# Substitutions in an antibody Fv against a pentatricopeptide repeat protein

The target is a pentatricopeptide repeat-containing protein from Mesangiospermae: MEMKGLLPSIVTYNSLLRKLCEAGQMKDANNLLNEMSDKKIEPDNVTCNTLINAYCKIGDMESAWKFRNKMLEGGLVQDQFTYKALIHGFCKTREMDKAKELLFETIS

The starting Fv, with heavy (HC) and light (LC) chains each numbered sequentially: VH: DVQLQESGPSLVKPSQTLSLTCSVTGDSVNSGAWSWIRKFPGNRLEYMGFVNKDDQTIYNPSLKSRISITRDTSKNQYYLDLNSVTTEDTATYYCANNFLDYWGQGTLVTVSA VL: DIVLTQSPATLSVTPGNSVSLSCRASQSVTDVFHWYQQKSHESPRLLIKYISERVSGIPSRFSGSGSGTDFTLSINSVETEDFGMYFCQQQRGNLKTFGGGTKLEIK

Predicted starting complex, target first:
Amino acid sequence: MEMKGLLPSIVTYNSLLRKLCEAGQMKDANNLLNEMSDKKIEPDNVTCNTLINAYCKIGDMESAWKFRNKMLEGGLVQDQFTYKALIHGFCKTREMDKAKELLFETIS
Amino acid sequence: DVQLQESGPSLVKPSQTLSLTCSVTGDSVNSGAWSWIRKFPGNRLEYMGFVNKDDQTIYNPSLKSRISITRDTSKNQYYLDLNSVTTEDTATYYCANNFLDYWGQGTLVTVSA
Amino acid sequence: DIVLTQSPATLSVTPGNSVSLSCRASQSVTDVFHWYQQKSHESPRLLIKYISERVSGIPSRFSGSGSGTDFTLSINSVETEDFGMYFCQQQRGNLKTFGGGTKLEIK
Repeated sequence: MEMKGLLPSIVTYNSLLRKLCEAGQMKDANNLLNEMSDKKIEPDNVTCNTLINAYCKIGDMESAWKFRNKMLEGGLVQDQFTYKALIHGFCKTREMDKAKELLFETIS
Repeated sequence: DVQLQESGPSLVKPSQTLSLTCSVTGDSVNSGAWSWIRKFPGNRLEYMGFVNKDDQTIYNPSLKSRISITRDTSKNQYYLDLNSVTTEDTATYYCANNFLDYWGQGTLVTVSA
Repeated sequence: DIVLTQSPATLSVTPGNSVSLSCRASQSVTDVFHWYQQKSHESPRLLIKYISERVSGIPSRFSGSGSGTDFTLSINSVETEDFGMYFCQQQRGNLKTFGGGTKLEIK
């Protein structure tokens, strides 16, 4: 039961988002993210890591990076899952300088 | 519109804890992230850290374990505690949202014996 | 930590002349790179966000440019209200850092 004024919860949105991303439906995932924004439901680390990982898996590193930058600017804390997804994605797209820079951030 | 206002002592003795309050109107400290920044004599700005809606914090390593940023959603306030201050902590202290597009007016805190 | 070095530290200019303020990063930064103005007895004010996007209400004489490690704030035809401190700011990781500032003063 959703007790927060009968609105869908962040947990509900994250579950739906994960399923859309796993199915490769990035347009529908972005539409869902827009719906979250319209309903004033803030993304959390699960939201952001799900999207970043999905973008990395399809090789869209520009979108992954822009979303990661927005996540950090908004005050979400970049965690080991964020770093792993981005580093792997940069390696997969042969952007090794970017992968190395990000790796050095994790040890500093 | 979002407004932030710092309050607290203007004078603190060395070795004491500097404690400041930021009162927020026009937005809720239960969303987003909320920051403290200070400006030293000589006009150098230092980002001190933030607390977010999930009570996660990121602190400038230069402040190590001396800093604590906390929030009270019932009062719509958030706080800075800086332990074991020295005269080098004399600065104007600002609260701001984490995007740094809304700032308080700043409060000068002098650390002096 | 990424260090932002602003130059010159002080820039004296006659109103009507144009100036450029430099900010150099010790490592590449992201598009999260902003410029702030702080006049005497005021709080910092965001001028330019994301390298080159003027904030609403900022006069068109202000412009930003750059990429990677080198960034520039340009003020075309400086007005008397423009004097004060200018800071660059970046966020590549979890922490924000500021440059040391450039003081723009009347010549």

Every structure and effect on binding described here comes from computation, not experiment.

## HC p.Phe50Ile + HC p.Asn52Lys + LC p.Asn94Glu

This candidate is far less likely to bind than the starting design, by the model. Originally, HC Phe50 and Asn52 in CDR-H2 and LC Asn94 in CDR-L3 hold the target's Gly75–Gln78 stretch, both asparagines through hydrogen bonds to its backbone. The variant has no reliable pose, so the loss cannot be traced to one substitution.

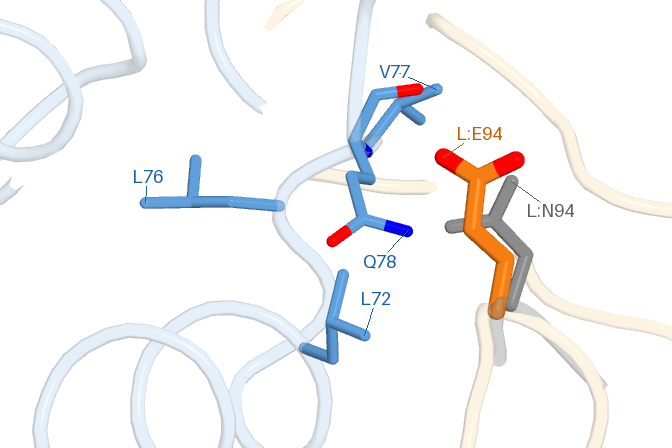
LC p.Asn94Glu, laid onto the earlier pose near target Leu76, Val77 and Gln78, with the old side chain gray, the new orange and target residues blue. These views use one predicted model apiece and draw its polar contacts as dashes; a bond that most other predictions lack is treated as absent in the text.

## LC p.Asn94Phe

This substitution is predicted to be tolerated. A hydrogen bond to the backbone of target Gln78 gives way to packing against target Leu72, apparently an even trade. The starting design remains the current lead.

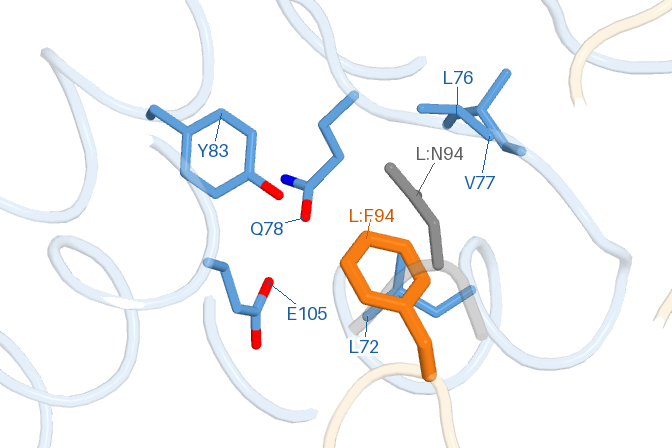
LC p.Asn94Phe near target Leu72, Leu76 and Gln78.

## HC p.Phe50Asp + LC p.His34Ser + LC p.Tyr50Gln

The combination is predicted to be damaging. HC Asp50 loses the ring's packing on target Gly75 and Val77. At target Glu73, LC Ser34 loses the histidine's hydrogen bond, while LC Gln50 keeps the tyrosine's bond but not its packing. Any of these losses could contribute.

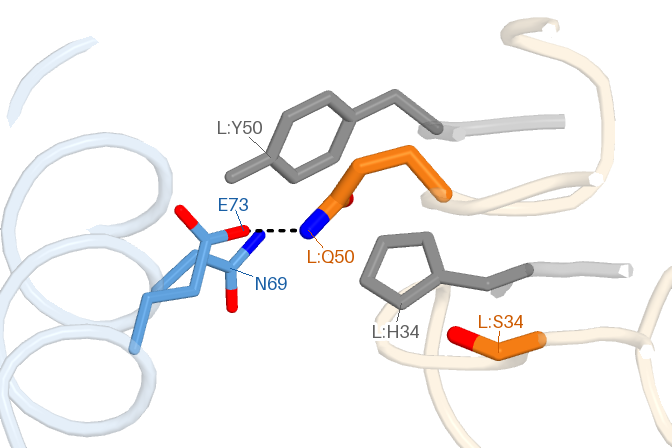
LC p.Tyr50Gln and LC p.His34Ser near target Asn69 and Glu73.

## HC p.Phe50Ile + LC p.Tyr50Gln + LC p.Arg92Lys

By the model, this candidate is about as likely to bind as the current lead. HC Ile50 only grazes target Gly75, and LC Gln50 still bonds to target Glu73. In CDR-L3, Lys92 keeps the arginine's salt bridge to target Glu101 but loses target Glu105 and Trp65. Neither aromatic ring seems essential, although new HC contacts may compensate.

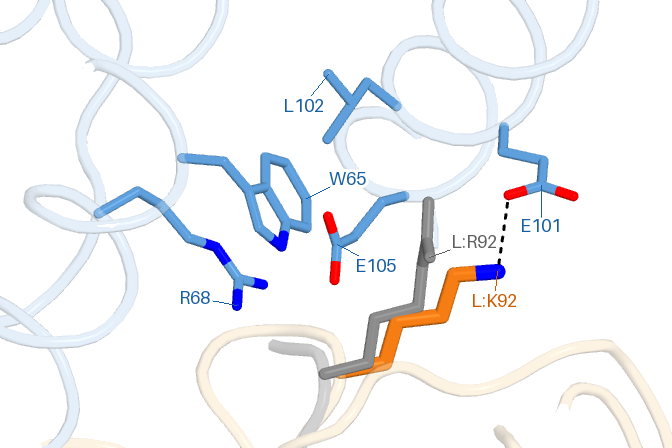
LC p.Arg92Lys near target Trp65, Arg68, Glu101 and Glu105.

## LC p.Asp31Ser

The change is predicted to be tolerated. This CDR-L1 aspartate merely brushes target Asn69, and serine makes no lasting contact, so little appears to be at stake.

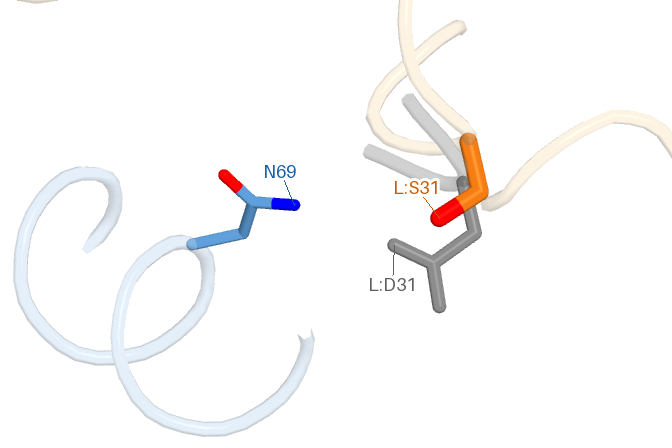
LC p.Asp31Ser near target Asn69.

## LC p.Thr30Lys

Lysine here leaves the modelled likelihood of binding about the same. Threonine's packing on target Trp65 and Asn69 is replaced by a backbone hydrogen bond to Trp65 and a salt bridge to target Glu101. Meanwhile, LC Arg92 loses its bridge to target Glu105, which may cancel the gain.

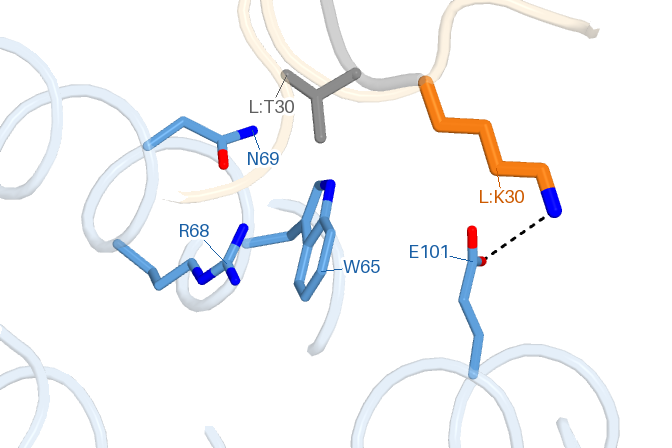
LC p.Thr30Lys near target Trp65, Asn69 and Glu101.

## HC p.Gly32Val + HC p.Phe99Tyr + LC p.Gln91Leu

This candidate is more likely to bind, by the model, and becomes the current lead. In CDR-H1, Val32 packs against target Glu42, where glycine offered only a backbone hydrogen bond. In CDR-H3, Tyr99 keeps the ring's contacts with target Glu73 and Gly74 and adds a hydrogen bond to Glu42.

LC Leu91 gives up glutamine's bond to the backbone of target Leu72 but packs on both Leu72 and Glu73. Glutamate's methylene groups offer nonpolar surface, so better packing is a plausible explanation, though no substitution is isolated.

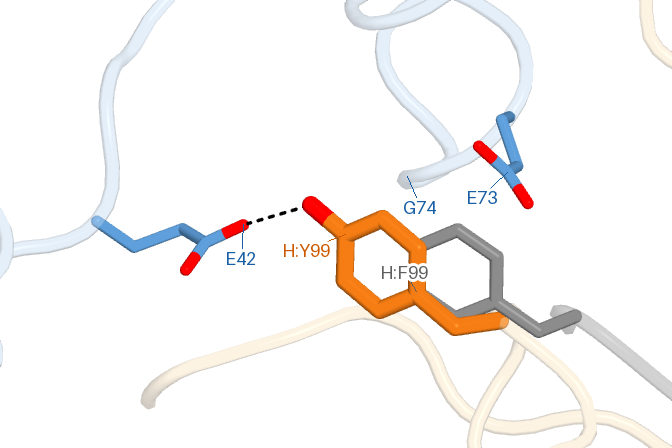
HC p.Phe99Tyr near target Glu42, Glu73 and Gly74.

## HC p.Ser31Tyr + HC p.Phe50Met + HC p.Asn52His

Together these are predicted to be damaging. HC Tyr31, like serine, hardly reaches target Glu42, and HC Met50 preserves packing on target Gly75. HC His52 rests against target Gly75 and Leu76 but loses asparagine's hydrogen bond to the Gly75 backbone, a possible but unproven cause.

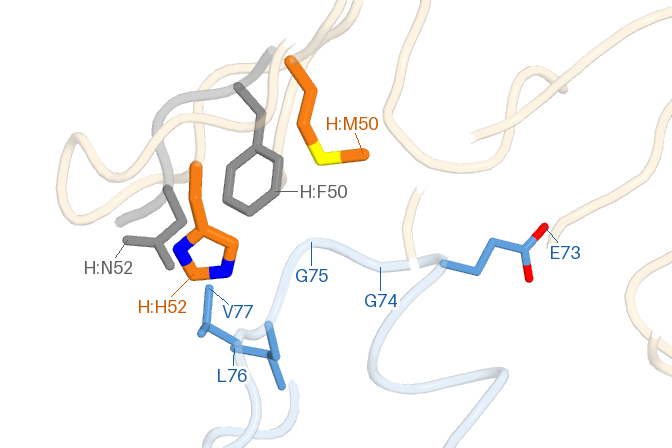
HC p.Asn52His and HC p.Phe50Met near target Gly75, Leu76 and Val77.

## HC p.Asp54Asn

Removing this CDR-H2 charge is predicted to be tolerated. Neither side chain makes a persistent contact with the target.

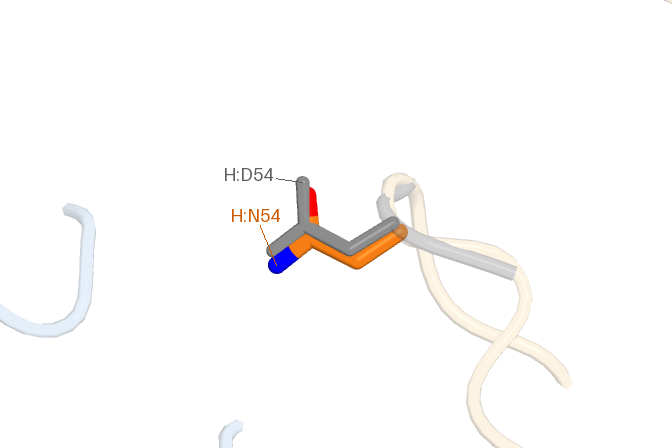
HC p.Asp54Asn, with no target residue close enough to be drawn.

## HC p.Lys53His

The model finds this candidate about as likely to bind as the current lead. Lysine skims target Pro43 and Asp44, and histidine skims target Leu76, suggesting that this CDR-H2 position now contributes little.

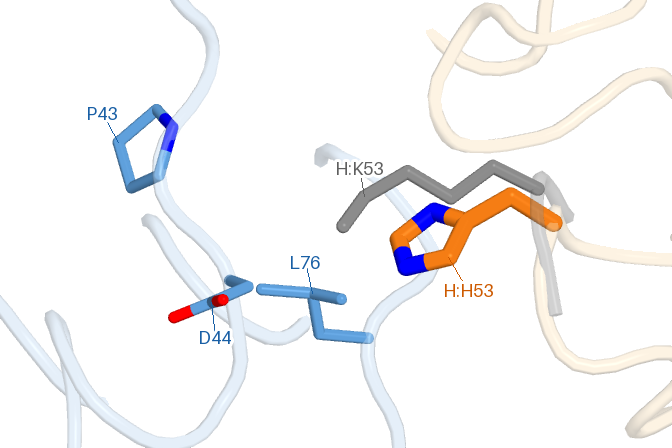
HC p.Lys53His near target Pro43, Asp44 and Leu76.

## HC p.Ser31Ile

Isoleucine is predicted to be advantageous, making this the current lead. It packs against target Glu42, which serine scarcely touched. HC Asn30 and Val32 also gain backbone hydrogen bonds to Glu42, and Asn30 packs on target Ile41. The branched side chain probably seats CDR-H1 against this target loop, which the larger tyrosine did not achieve in its combination.

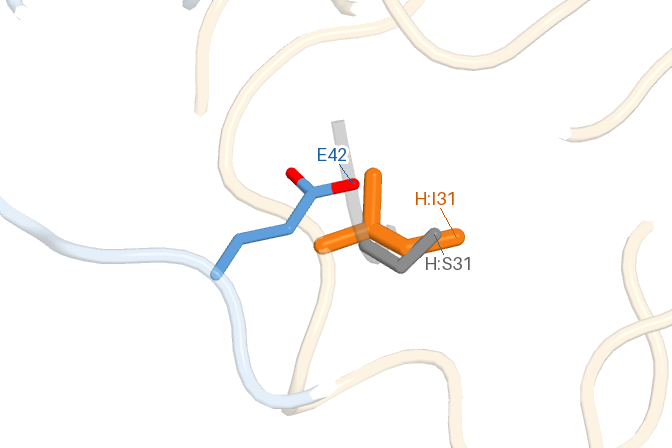
HC p.Ser31Ile near target Glu42.

## HC p.Tyr99Phe

The reversion is predicted to be tolerated. Tyrosine's hydrogen bond, now to the backbone of target Lys70, disappears, but the ring still packs on target Glu42, Pro43, Glu73 and Gly74. The hydroxyl seems dispensable, and the current lead keeps tyrosine.

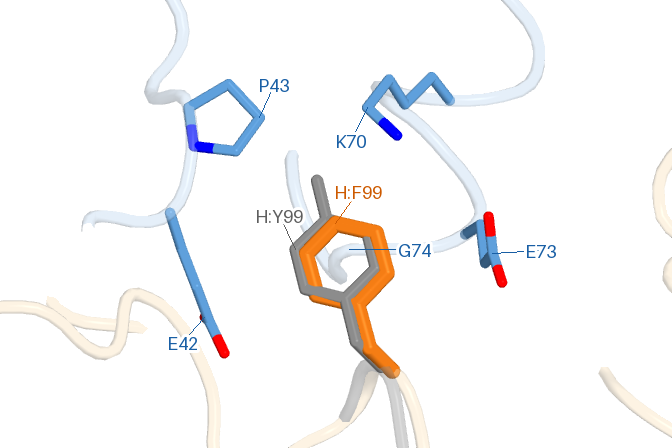
HC p.Tyr99Phe near target Glu42, Pro43, Lys70, Glu73 and Gly74.

## LC p.Leu91His

With histidine, the Fv is far less likely to bind, by the model. Leucine packs on target Leu72 and Glu73, whereas histidine retains only Leu72. The pose shifts, and HC Asn30 and Ile31 lose their hold on target Ile41 and Glu42. A rigid, polar ring may fit poorly against this helix end, with consequences across the interface.

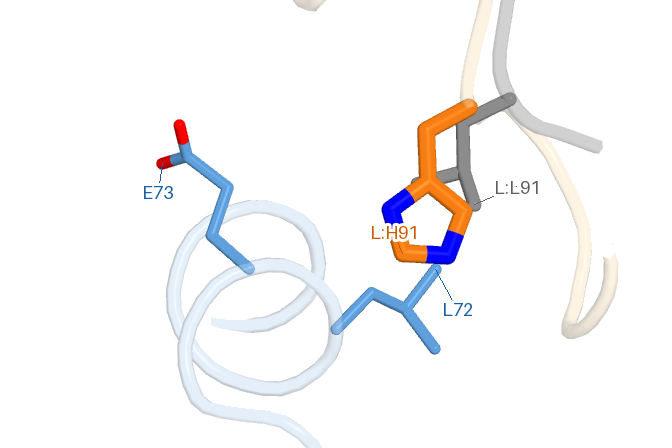
LC p.Leu91His near target Leu72 and Glu73, with the old binder laid onto the new pose.

## HC p.Asn98Gly

This CDR-H3 substitution is predicted to be advantageous and enters the current lead. Asparagine bonds to the backbone of target Glu73 and packs on target Gly74, while glycine barely meets either. However, LC Asn94 regains hydrogen bonds to the backbone of target Leu72 and Leu76. Extra room or flexibility may let the surrounding loops settle, as the local contacts alone do not explain the gain.

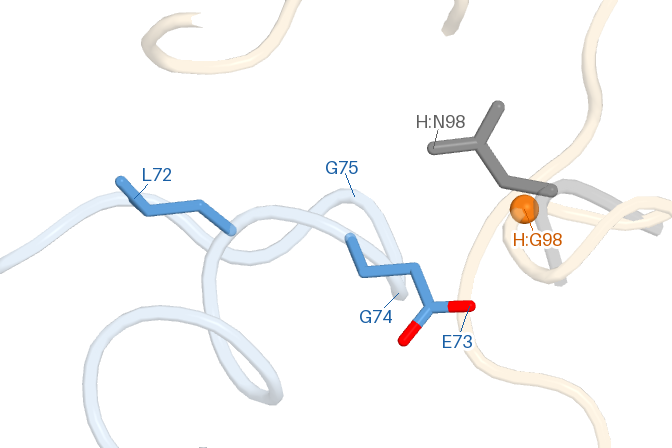
HC p.Asn98Gly near target Leu72, Glu73, Gly74 and Gly75.

## HC p.Tyr99Leu

Leucine makes the candidate less likely to bind, by the model. It keeps contact with target Glu42, Glu73 and Gly74 but misses target Pro43. Since phenylalanine reaches Pro43 and is tolerated, this site probably needs the breadth of an aromatic ring.

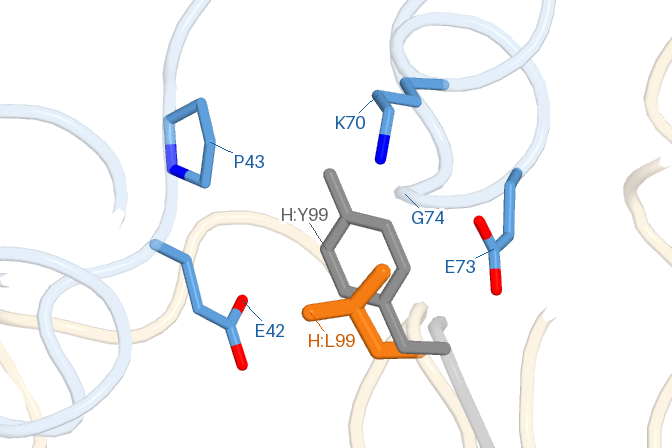
HC p.Tyr99Leu near target Glu42, Pro43, Glu73 and Gly74.

## HC p.Phe50Thr

The smaller residue is predicted to be tolerated. Threonine only brushes target Gly75, but HC Ile58 now packs there, perhaps standing in for the ring. LC Asn94 loses its contacts with target Leu72 and Leu76 at no evident net cost. The current lead keeps phenylalanine.

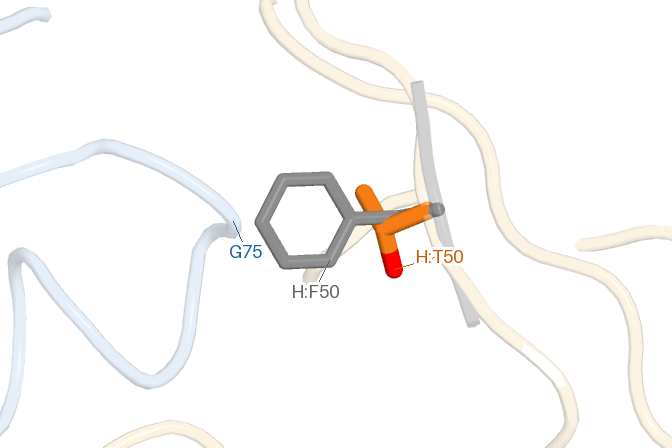
HC p.Phe50Thr near target Gly75.

## HC p.Gln56Lys + HC p.Gly98Asp + HC p.Tyr102Ile

This set is predicted to be severely damaging. HC Lys56 packs on target Val77 as glutamine did, and HC Ile102 loses tyrosine's faint contact with target Lys40 and Glu42. HC Asp98 packs on target Gly74, placing a negative charge near target Glu73. The pose shifts, and HC Asn30 and Ile31 let go of the target. Crowding or repulsion at HC 98 is plausible, but the other substitutions may share responsibility.

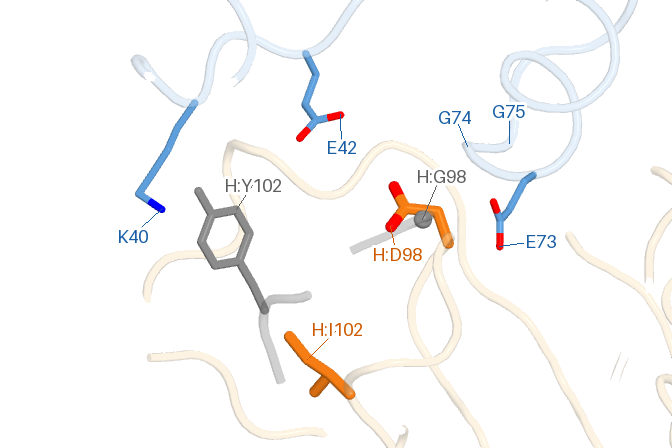
HC p.Gly98Asp and HC p.Tyr102Ile near target Lys40, Glu42, Glu73 and Gly74.

## The resulting design

The best design carries HC p.Ser31Ile + HC p.Gly32Val + HC p.Asn98Gly + HC p.Phe99Tyr + LC p.Gln91Leu. By the model, it is far more likely to bind than the starting Fv, and its interface is predicted with confidence.

Its sequence: VH: DVQLQESGPSLVKPSQTLSLTCSVTGDSVNIVAWSWIRKFPGNRLEYMGFVNKDDQTIYNPSLKSRISITRDTSKNQYYLDLNSVTTEDTATYYCANGYLDYWGQGTLVTVSA VL: DIVLTQSPATLSVTPGNSVSLSCRASQSVTDVFHWYQQKSHESPRLLIKYISERVSGIPSRFSGSGSGTDFTLSINSVETEDFGMYFCQQLRGNLKTFGGGTKLEIK

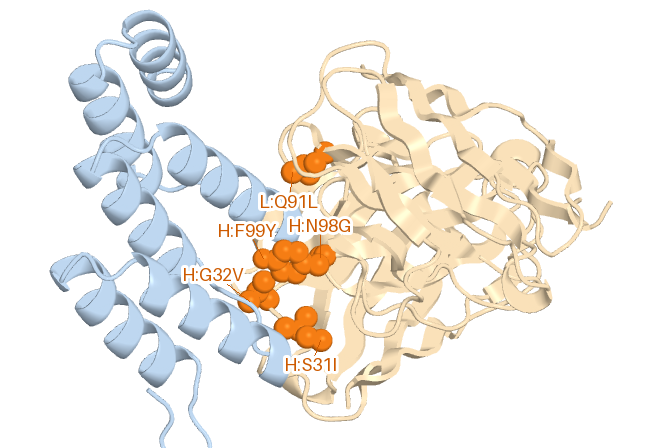
The whole final complex, with the target pale blue, the binder pale orange and side chains that differ from the start as orange spheres.

## What this target wants from a binder

The predictions favor gripping two neighboring target regions: the Ile41–Asp44 loop, and the helix end and loop spanning Asn69–Val77. At target Glu42, they favor branched nonpolar side chains, as at HC 31 and 32, supported by backbone hydrogen bonds. An aromatic ring at HC 99 spans both regions, and glycine is preferred beside it at HC 98.

At target Leu72 and Glu73, the favored arrangement is leucine at LC 91, with LC His34 and Tyr50 hydrogen bonding to Glu73. HC Asn52 bonds to the backbone of target Gly75 and seems worth keeping, although it is never changed alone. HC 50, 53 and 54 and LC 30, 31 and 94 accept some variation without predicted gain.

The predictions argue against histidine at LC 91 and leucine at HC 99. Less certainly, they disfavor aspartate at HC 98 and weakening the contacts to target Glu73 and Gly75 together.